# Fitting a nanobody to a mixed polar and hydrophobic site on AnsR

This site on AnsR, a putative HTH-type transcriptional regulator from Brochothrix, posed a familiar chemical problem. Leucine and phenylalanine side chains lay among charged groups and backbone atoms, so a binder had to cover greasy surface without stranding polar groups. All structures and binding effects here were model predictions, and experiments might disagree.

Target sequence: MEILKSLRQTTKLRQVDIANALGIARTTYAMYETGQRTPDKDMLMKLASFFEVSVDYLIGYESTPIEMSHLAENDLLDWYRLLPEADPADLQKLKKIWDIIKED

Starting nanobody: DVQLVESGGGLVQPGGSLRLSCAASESISSFKYLAWYRQGPGEQRELVAVITLGGNPYYADSVKGRFTISRDNAKNMVYLLMSNLRPEDTAVYYCNRLSEEPWGQGTQVTVSS

This is the structural model for those sequences.
């Protein structure tokens, strides 16, 4: 999977670093990158979570990755992650405030 | 230069618990991978746990189910909660970005009856 090599190069990690984090041999990880071995379903989910991308992105489904680094760098990621579980009434109030701010 | 300072080590009995802390000199909000390593007497340094920027944790098999890595980006802190400690967990524990140098002084954990 060429996408794994691209993702690793963006992080500046070595193959051994990723393999150690995933609990697999470096040679096994290297075969995933070249396509000589295909990750099973559980390994695909581990790889997606490790690189913080969707499984669809890994398997060659063309999509733009959701960029979360801006939220994390400004300490907004924890707040953002609470929104799906928030009271819908509160979310509507936030949306009204947001719409006012955005019109500038 | 980012400096990462480990603390919270000590002497504990088998089955005990400790929480290690790692304080960063700079904001960790841009650090995509943070990790705990350990080095036992006469051993090579080994990866213990990794946490991604988004909070996804990964553990060495030897500590899985007993250790919990976490990060608090607002406080510039990384934690390792160690439970059900064993004599084999005796080591100097280091916090760093994944595969980065230099290493801090570490914090000693000793598990002995």
């Amino acid at each position: 999977m060429e996408i794994l090599k691209s993702l690793r190069q963006t992080t500046k990690l070595r193959q051994v670093d990723i393999a150690n984090a995933l609990g697999i041999a470096r040679t096994t990880y290297a075969m995933y990158e070249t396509g000589q071995r295909t990750p099973d379903k559980d390994m695909l989910m581990k790889l997606a979570s490790f690189f913080e991308v969707s499984v669809d992105y890994l398997i060659g489904y063309e999509s733009t990755p959701i960029e979360m680094s801006h939220l994390a760098e400004n300490d907004l990621l924890d707040w953002y992650r609470l929104l799906p579980e928030a009271d819908p009434a509160d979310l509507q109030k936030l949306k009204k405030i947001w719409d006012i701010i955005k019109e500038d | 230069d980012v400096q990462l300072v480990e603390s919270g080590g000590g002497l504990v009995q088998p089955g005990g618990s400790l929480r290690l802390s790692c304080a960063a000199s700079e904001s960790i909000s841009s650090f995509k991978y943070l990790a705990w390593y350990r080095q036992g007497p006469g051993e090579q340094r080994e990866l213990v746990a990794v946490i991604t920027l988004g909070g996804n944790p990964y553990y060495a098999d030897s500590v899985k189910g007993r250790f919990t890595i976490s990060r608090d980006n607002a406080k510039n802190m990384v934690y390792l909660l160690m439970s059900n400690l064993r004599p084999e967990d005796t080591a100097v524990y280091y916090c760093n970005r994944l595969s980065e140098e230099p290493w801090g002084q570490g914090t000693q954990v000793t598990v002995s009856s």

Numbering runs sequentially along each chain, without an antibody scheme. Each mutant was built on the baseline, the best design up to that point.

## 1. S29R/Y33L

Compared with the baseline, the binder carrying S29R/Y33L showed a large loss of predicted affinity. In CDR1, S29 had rested against target E73, while Y33 had covered target T11, L13 and F50 and hydrogen-bonded to the F50 backbone. Leucine could not supply that bond, though either substitution might have been responsible. The mutant could not be placed reliably.

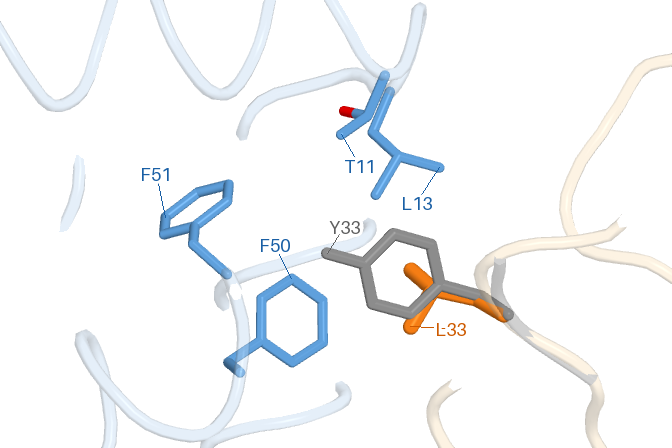
Y33L overlaid on the earlier pose near T11, L13 and F50, with the old side chain gray, the new one orange and target residues blue. Dashes in these pictures mark polar contacts in a single prediction; a bond that most other predictions lack is treated as absent in the text.

## 2. G54D/Y58I

The G54D/Y58I variant seemed, in the model, to bind far less strongly than the baseline. In CDR2, the G54 backbone had hydrogen-bonded to target E52 and R81. Y58 had lain against target L22 and F50, bonding to the K46 and F50 backbones. Adding a charge and removing a ring together left the cause unresolved and the pose uncertain.

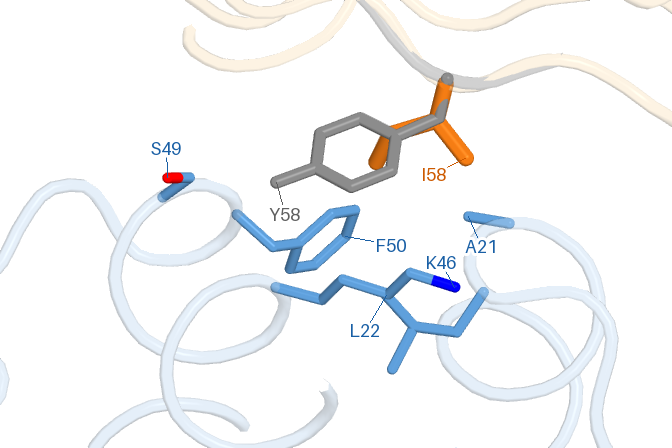
Y58I overlaid on the earlier pose beside target L22, K46 and F50.

## 3. Y33W

The model suggested that Y33W severely hindered recognition of the target. Tryptophan kept an aromatic ring, yet no dependable pose emerged. Its bulk and lack of a hydroxyl probably prevented it from both fitting against target T11, L13 and F50 and making tyrosine's backbone hydrogen bond.

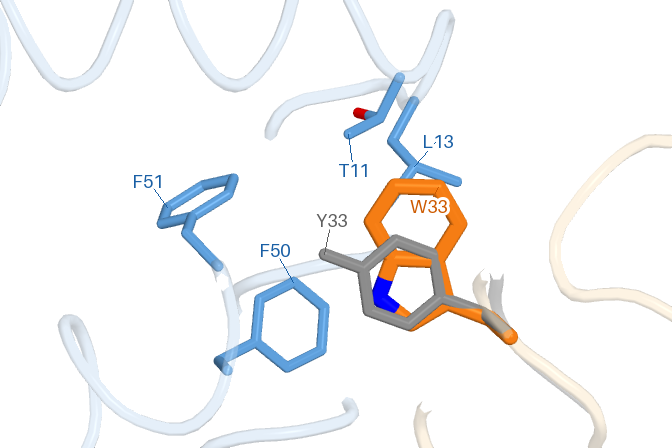
Y33W overlaid on the earlier pose among target T11, L13 and F50.

## 4. G55W/N56Q

The predicted binding outlook for G55W/N56Q was strongly negative. In CDR2, G55 had only grazed target E52, and N56 had hydrogen-bonded to the target S49 backbone. Tryptophan may have strained the loop, or the longer amide may have overshot its partner. The placement was too uncertain to tell.

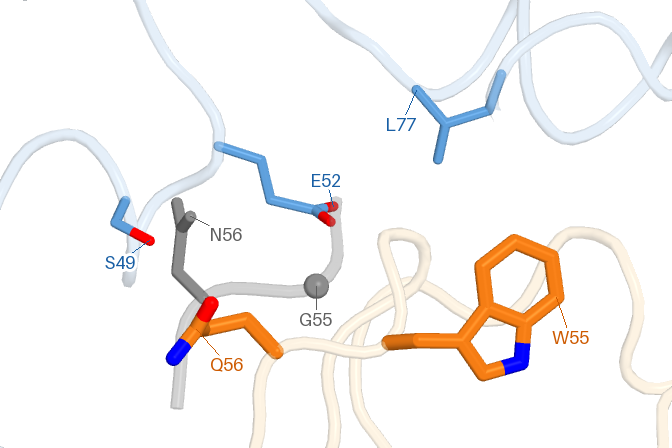
G55W/N56Q near target S49, E52 and L77.

## 5. K32Y/G54R

Modelled binding deteriorated after K32Y/G54R. K32 in CDR1 had made no lasting target contact, whereas G54 had bonded to target E52 and R81. Arginine might have paired with the former but been repelled by the latter. With paired substitutions and no trustworthy pose, that remained speculation.

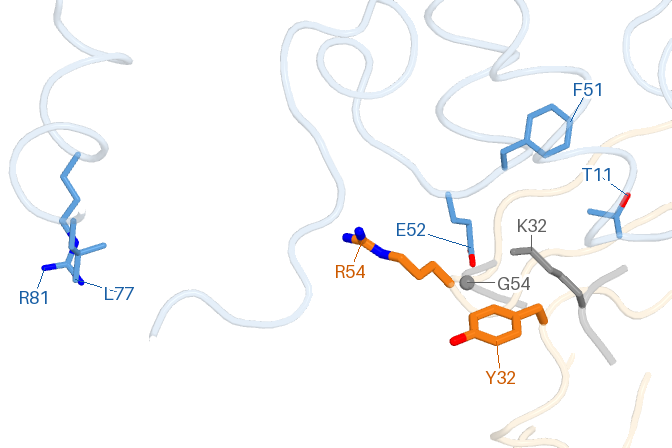
K32Y/G54R with target T11, E52 and R81.

## 6. G54D

Much weaker binding was computed for G54D alone, and the complex was poorly defined. A carboxylate beside target E52 plausibly caused repulsion and upset the backbone hydrogen bonds. This substitution could have accounted for mutant 2 without any contribution from Y58I.

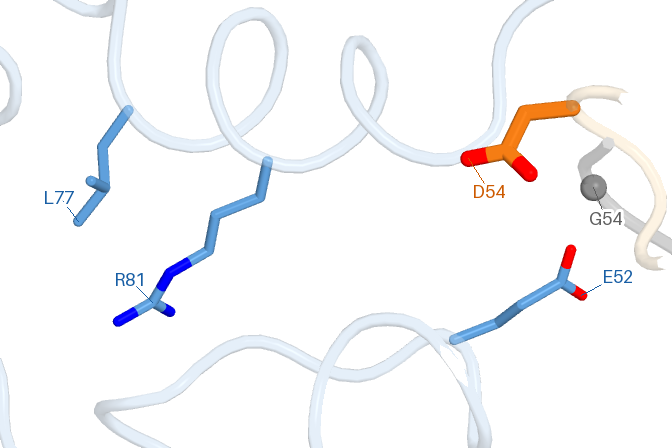
G54D beside target E52, L77 and R81.

## 7. K32P

Relative to the baseline, the K32P binder showed essentially unchanged predicted affinity. Neither lysine nor proline held a steady target contact, although binder L53 lost its packing on target A72. The loop apparently tolerated a more rigid residue here, and the baseline was kept.

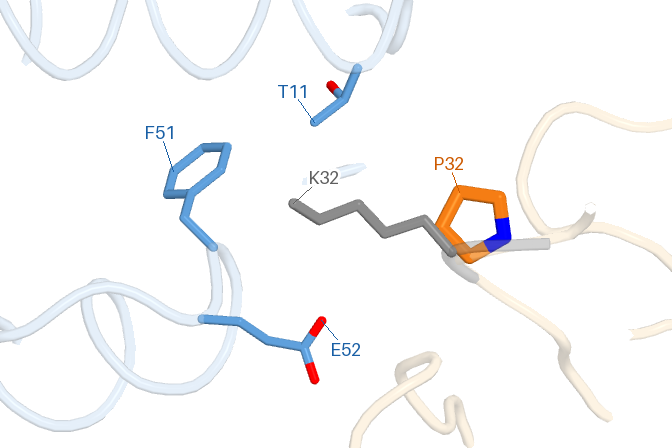
K32P with target T11, F51 and E52.

## 8. S29D

The S29D variant appeared to bind less strongly than the baseline in the prediction. Serine had sat against target E73, so aspartate may have forced like charges together. No reliable pose was available to check this.

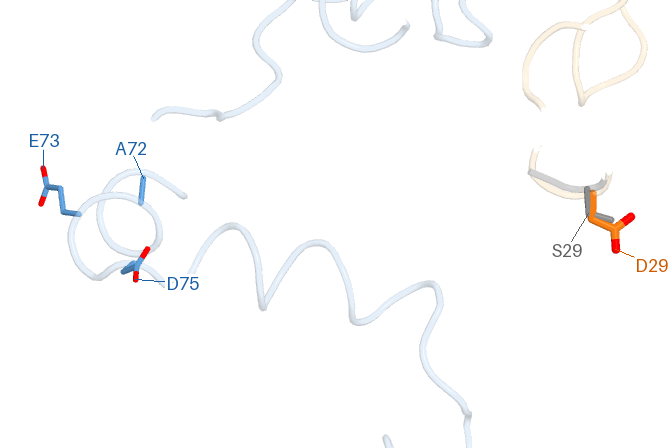
S29D near target A72, E73 and D75.

## 9. Y58W/L98E

According to the model, Y58W/L98E greatly hindered recognition. L98 in CDR3 had packed against target L13, where glutamate would put a charge on hydrophobic surface. Tryptophan also enlarged the ring facing target L22 and F50. Either could explain why no convincing arrangement was found.

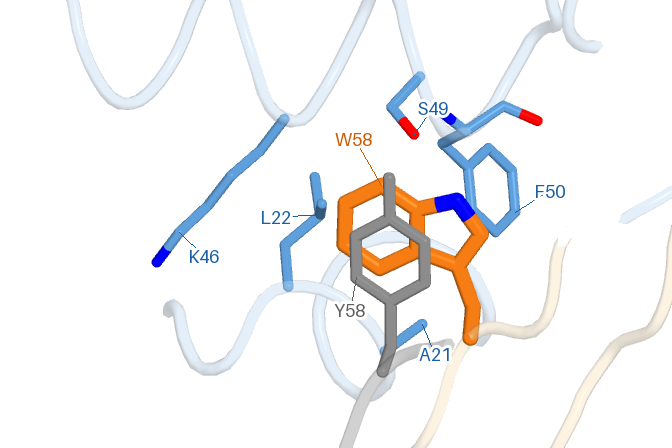
Y58W beside target L22, K46 and F50.

## 10. L98I

For L98I, the computed outlook was sharply negative. Isoleucine matched leucine in size and hydrophobicity, but the binder no longer docked convincingly. Branching closer to the backbone probably spoiled the fit against target L13.

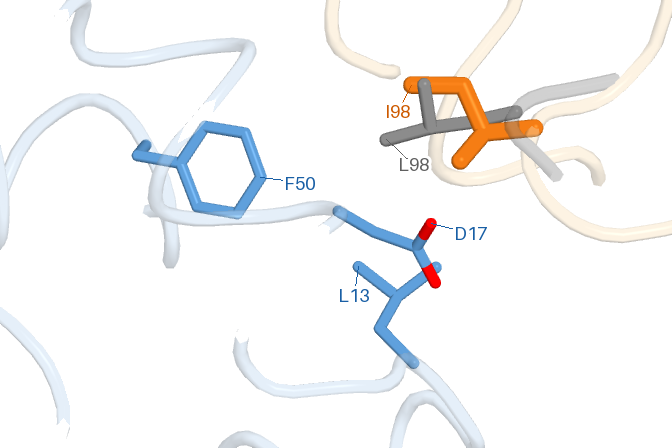
L98I overlaid on the earlier pose near target L13, D17 and F50.

## 11. S30A/Y33W

Predicted binding deteriorated greatly after S30A/Y33W, and the pose was again unreliable. S30 in CDR1 had touched target E73. Since Y33W alone had already been very costly, the result said little about alanine, except that it offered no rescue.

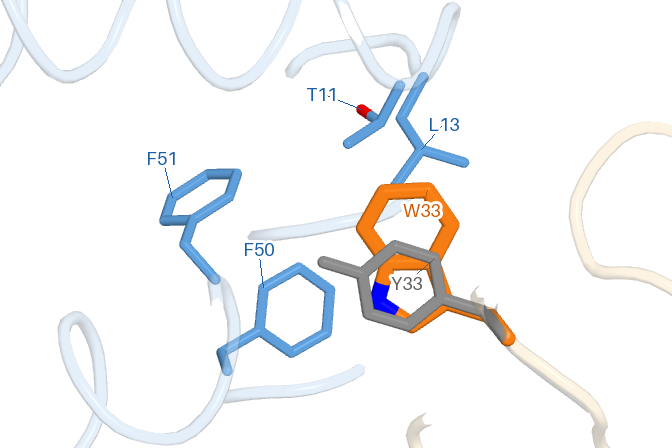
Y33W overlaid on the earlier pose by target T11, L13 and F50.

## 12. Y33D/N56H

The calculation gave far weaker binding for Y33D/N56H. Aspartate replaced the ring covering target L13 and F50 with a short, charged group, while histidine replaced the amide bonded to the target S49 backbone. Both were plausible liabilities, and the mutant had no well-defined placement.

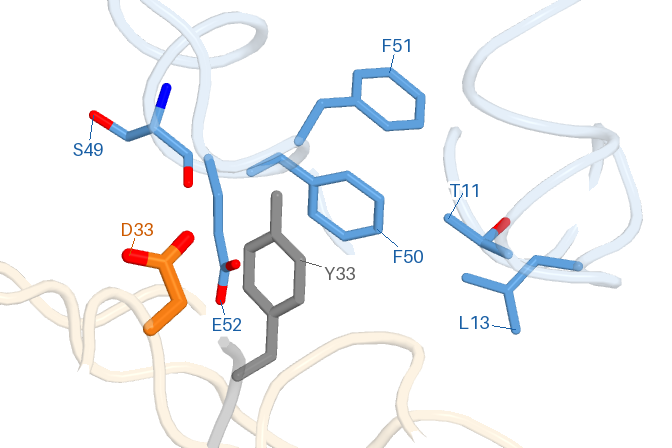
Y33D among target T11, L13 and F50.

## 13. F31I

Against the baseline, the binder carrying F31I showed a gain in predicted affinity. Neither side chain at this CDR1 position touched the target consistently, so contacts did not explain the gain. An indirect effect on loop shape was possible. F31I was carried forward as the baseline.

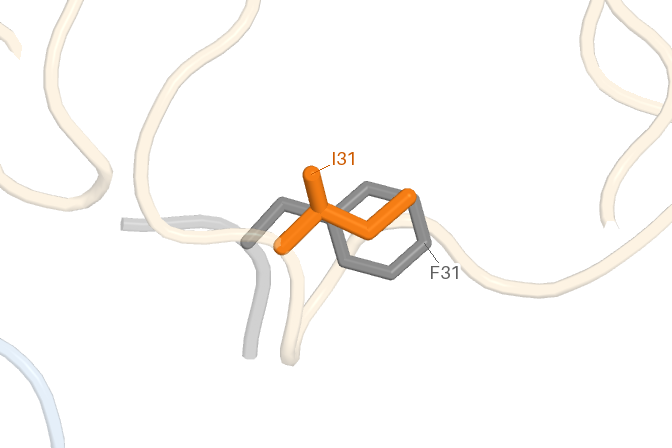
F31I, with no target residue close enough to be drawn.

## 14. L98V

L98V seemed to bind much less strongly than the new baseline, as modelled. Leucine had been packing on both target L13 and F50, whereas valine gave no credible pose. Like isoleucine, it branched at the beta carbon, and it was shorter too, suggesting that leucine's shape mattered.

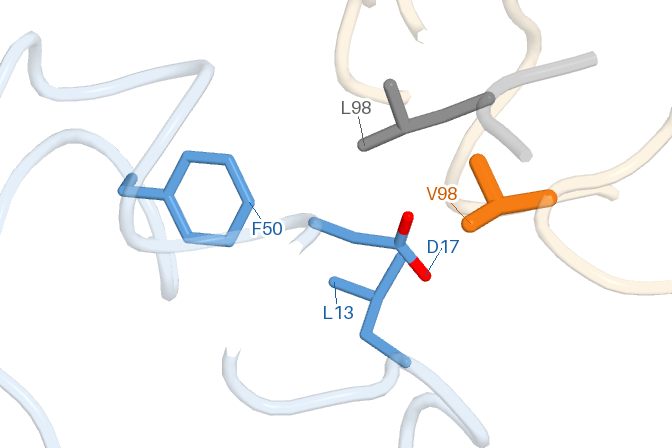
L98V near target L13, D17 and F50.

## 15. S30D

The model indicated that S30D left recognition largely unaffected. Serine had only brushed target E73, and aspartate made no steady contact, perhaps keeping its charge in solvent. Binder L53 lost contact with target S69 and E73 at no evident cost. The baseline stayed.

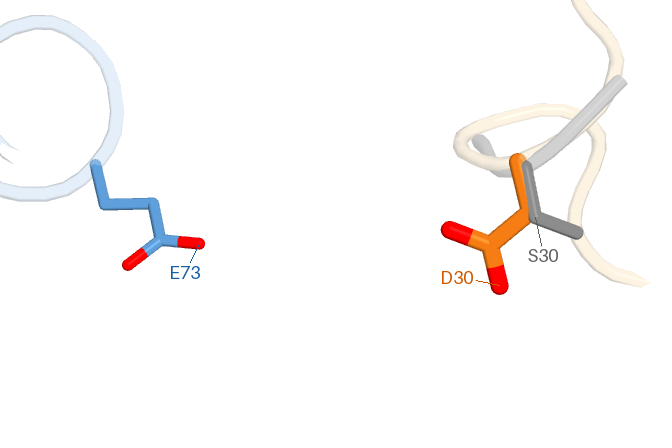
S30D near target E73.

## 16. Y33V

The modelled outlook for Y33V was heavily negative, with the binder's position uncertain. Valine probably could not span target T11, L13 and F50, and its side chain could not hydrogen-bond to the F50 backbone. Hydrophobicity alone seemed insufficient.

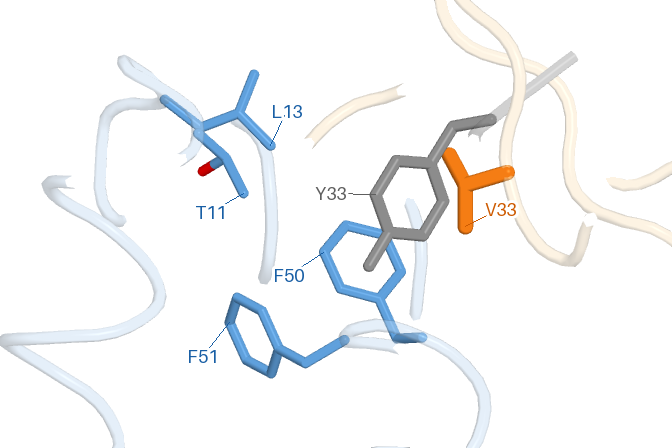
Y33V with target T11, L13 and F50.

## 17. G54L/Y58F

Predicted binding improved greatly after G54L/Y58F. L54 kept the backbone hydrogen bond to target E52 and added packing against that residue, without aspartate's charge. F58 retained the ring contacts with target L22, S49 and F50 but gave up the bonds to the K46 and F50 backbones. Binder L53 also lost contact with target E73.

Extra packing may have helped, or tyrosine's hydrogen bonds may not have repaid the cost of stripping water from its hydroxyl. Neither substitution was tested alone, so credit belonged to the pair, and both entered the baseline.

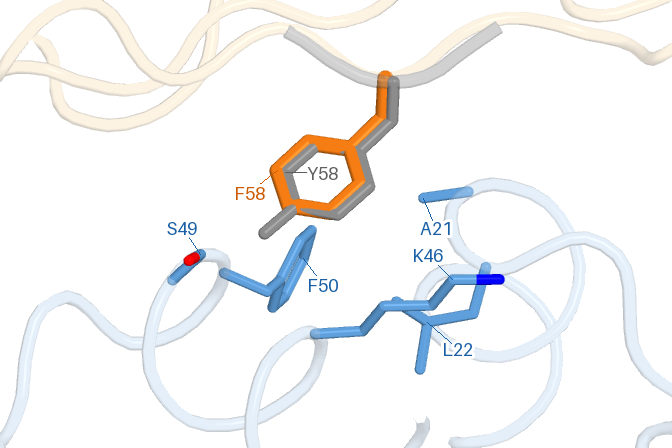
Y58F against target L22, S49 and F50.

## 18. S29A/S30D

Computed binding for S29A/S30D was about the same as the baseline's. Neither serine had been in steady contact with the target. A29 now skimmed target E73 and D30 packed against it, so a nearby acid was not always penalized. These contacts brought no clear benefit and were not carried forward.

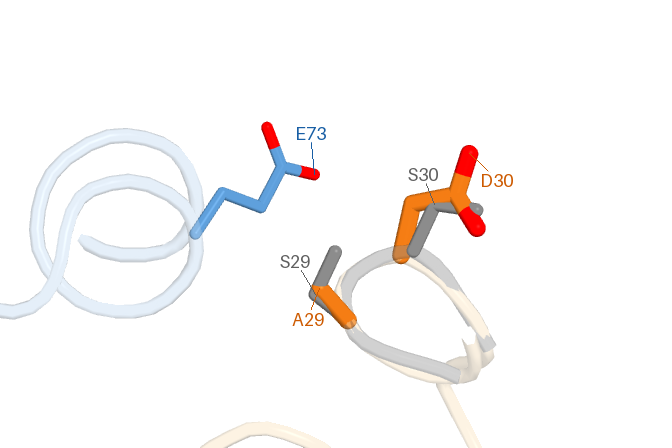
S29A/S30D beside target E73, with the old binder overlaid on the new pose.

## What this target wants from a binder

The best design was mutant 17, carrying F31I/G54L/Y58F. It was predicted to bind far better than the starting nanobody, with moderate confidence in its interface.

Final sequence: DVQLVESGGGLVQPGGSLRLSCAASESISSIKYLAWYRQGPGEQRELVAVITLLGNPFYADSVKGRFTISRDNAKNMVYLLMSNLRPEDTAVYYCNRLSEEPWGQGTQVTVSS

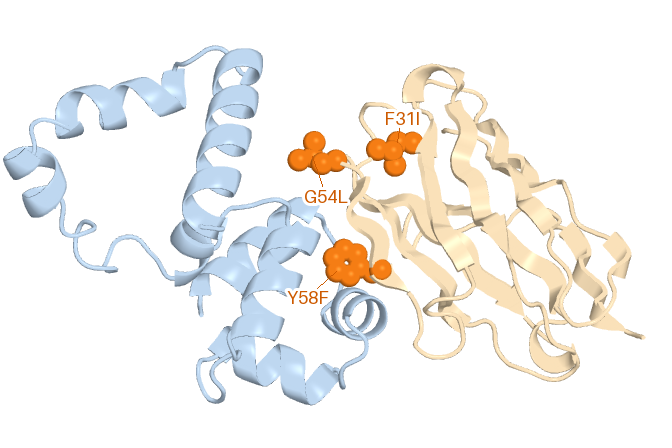
The final complex, with the target pale blue, the binder pale orange and side chains differing from the start as orange spheres.

The predictions favored surrounding target F50 and its neighbors L13 and L22 with closely fitting side chains: tyrosine at binder position 33 for packing and a backbone hydrogen bond, leucine at 98, and phenylalanine at 58, paired with leucine at 54. Isoleucine was preferred to phenylalanine at 31, for reasons the contacts did not reveal.

Around that core, binder T52, N56 and S99 hydrogen-bonded to target E52, the S49 backbone and D17, respectively, and framework L47 packed on target N20 and A21. None was varied alone. Binder K64 lay near target K46, an untested like-charge pairing.

The predictions argued against replacing Y33, putting beta-branched residues at 98, or placing aspartate at 54 or 29. Positions 30 and 32 tolerated aspartate and proline, respectively, without gaining from them.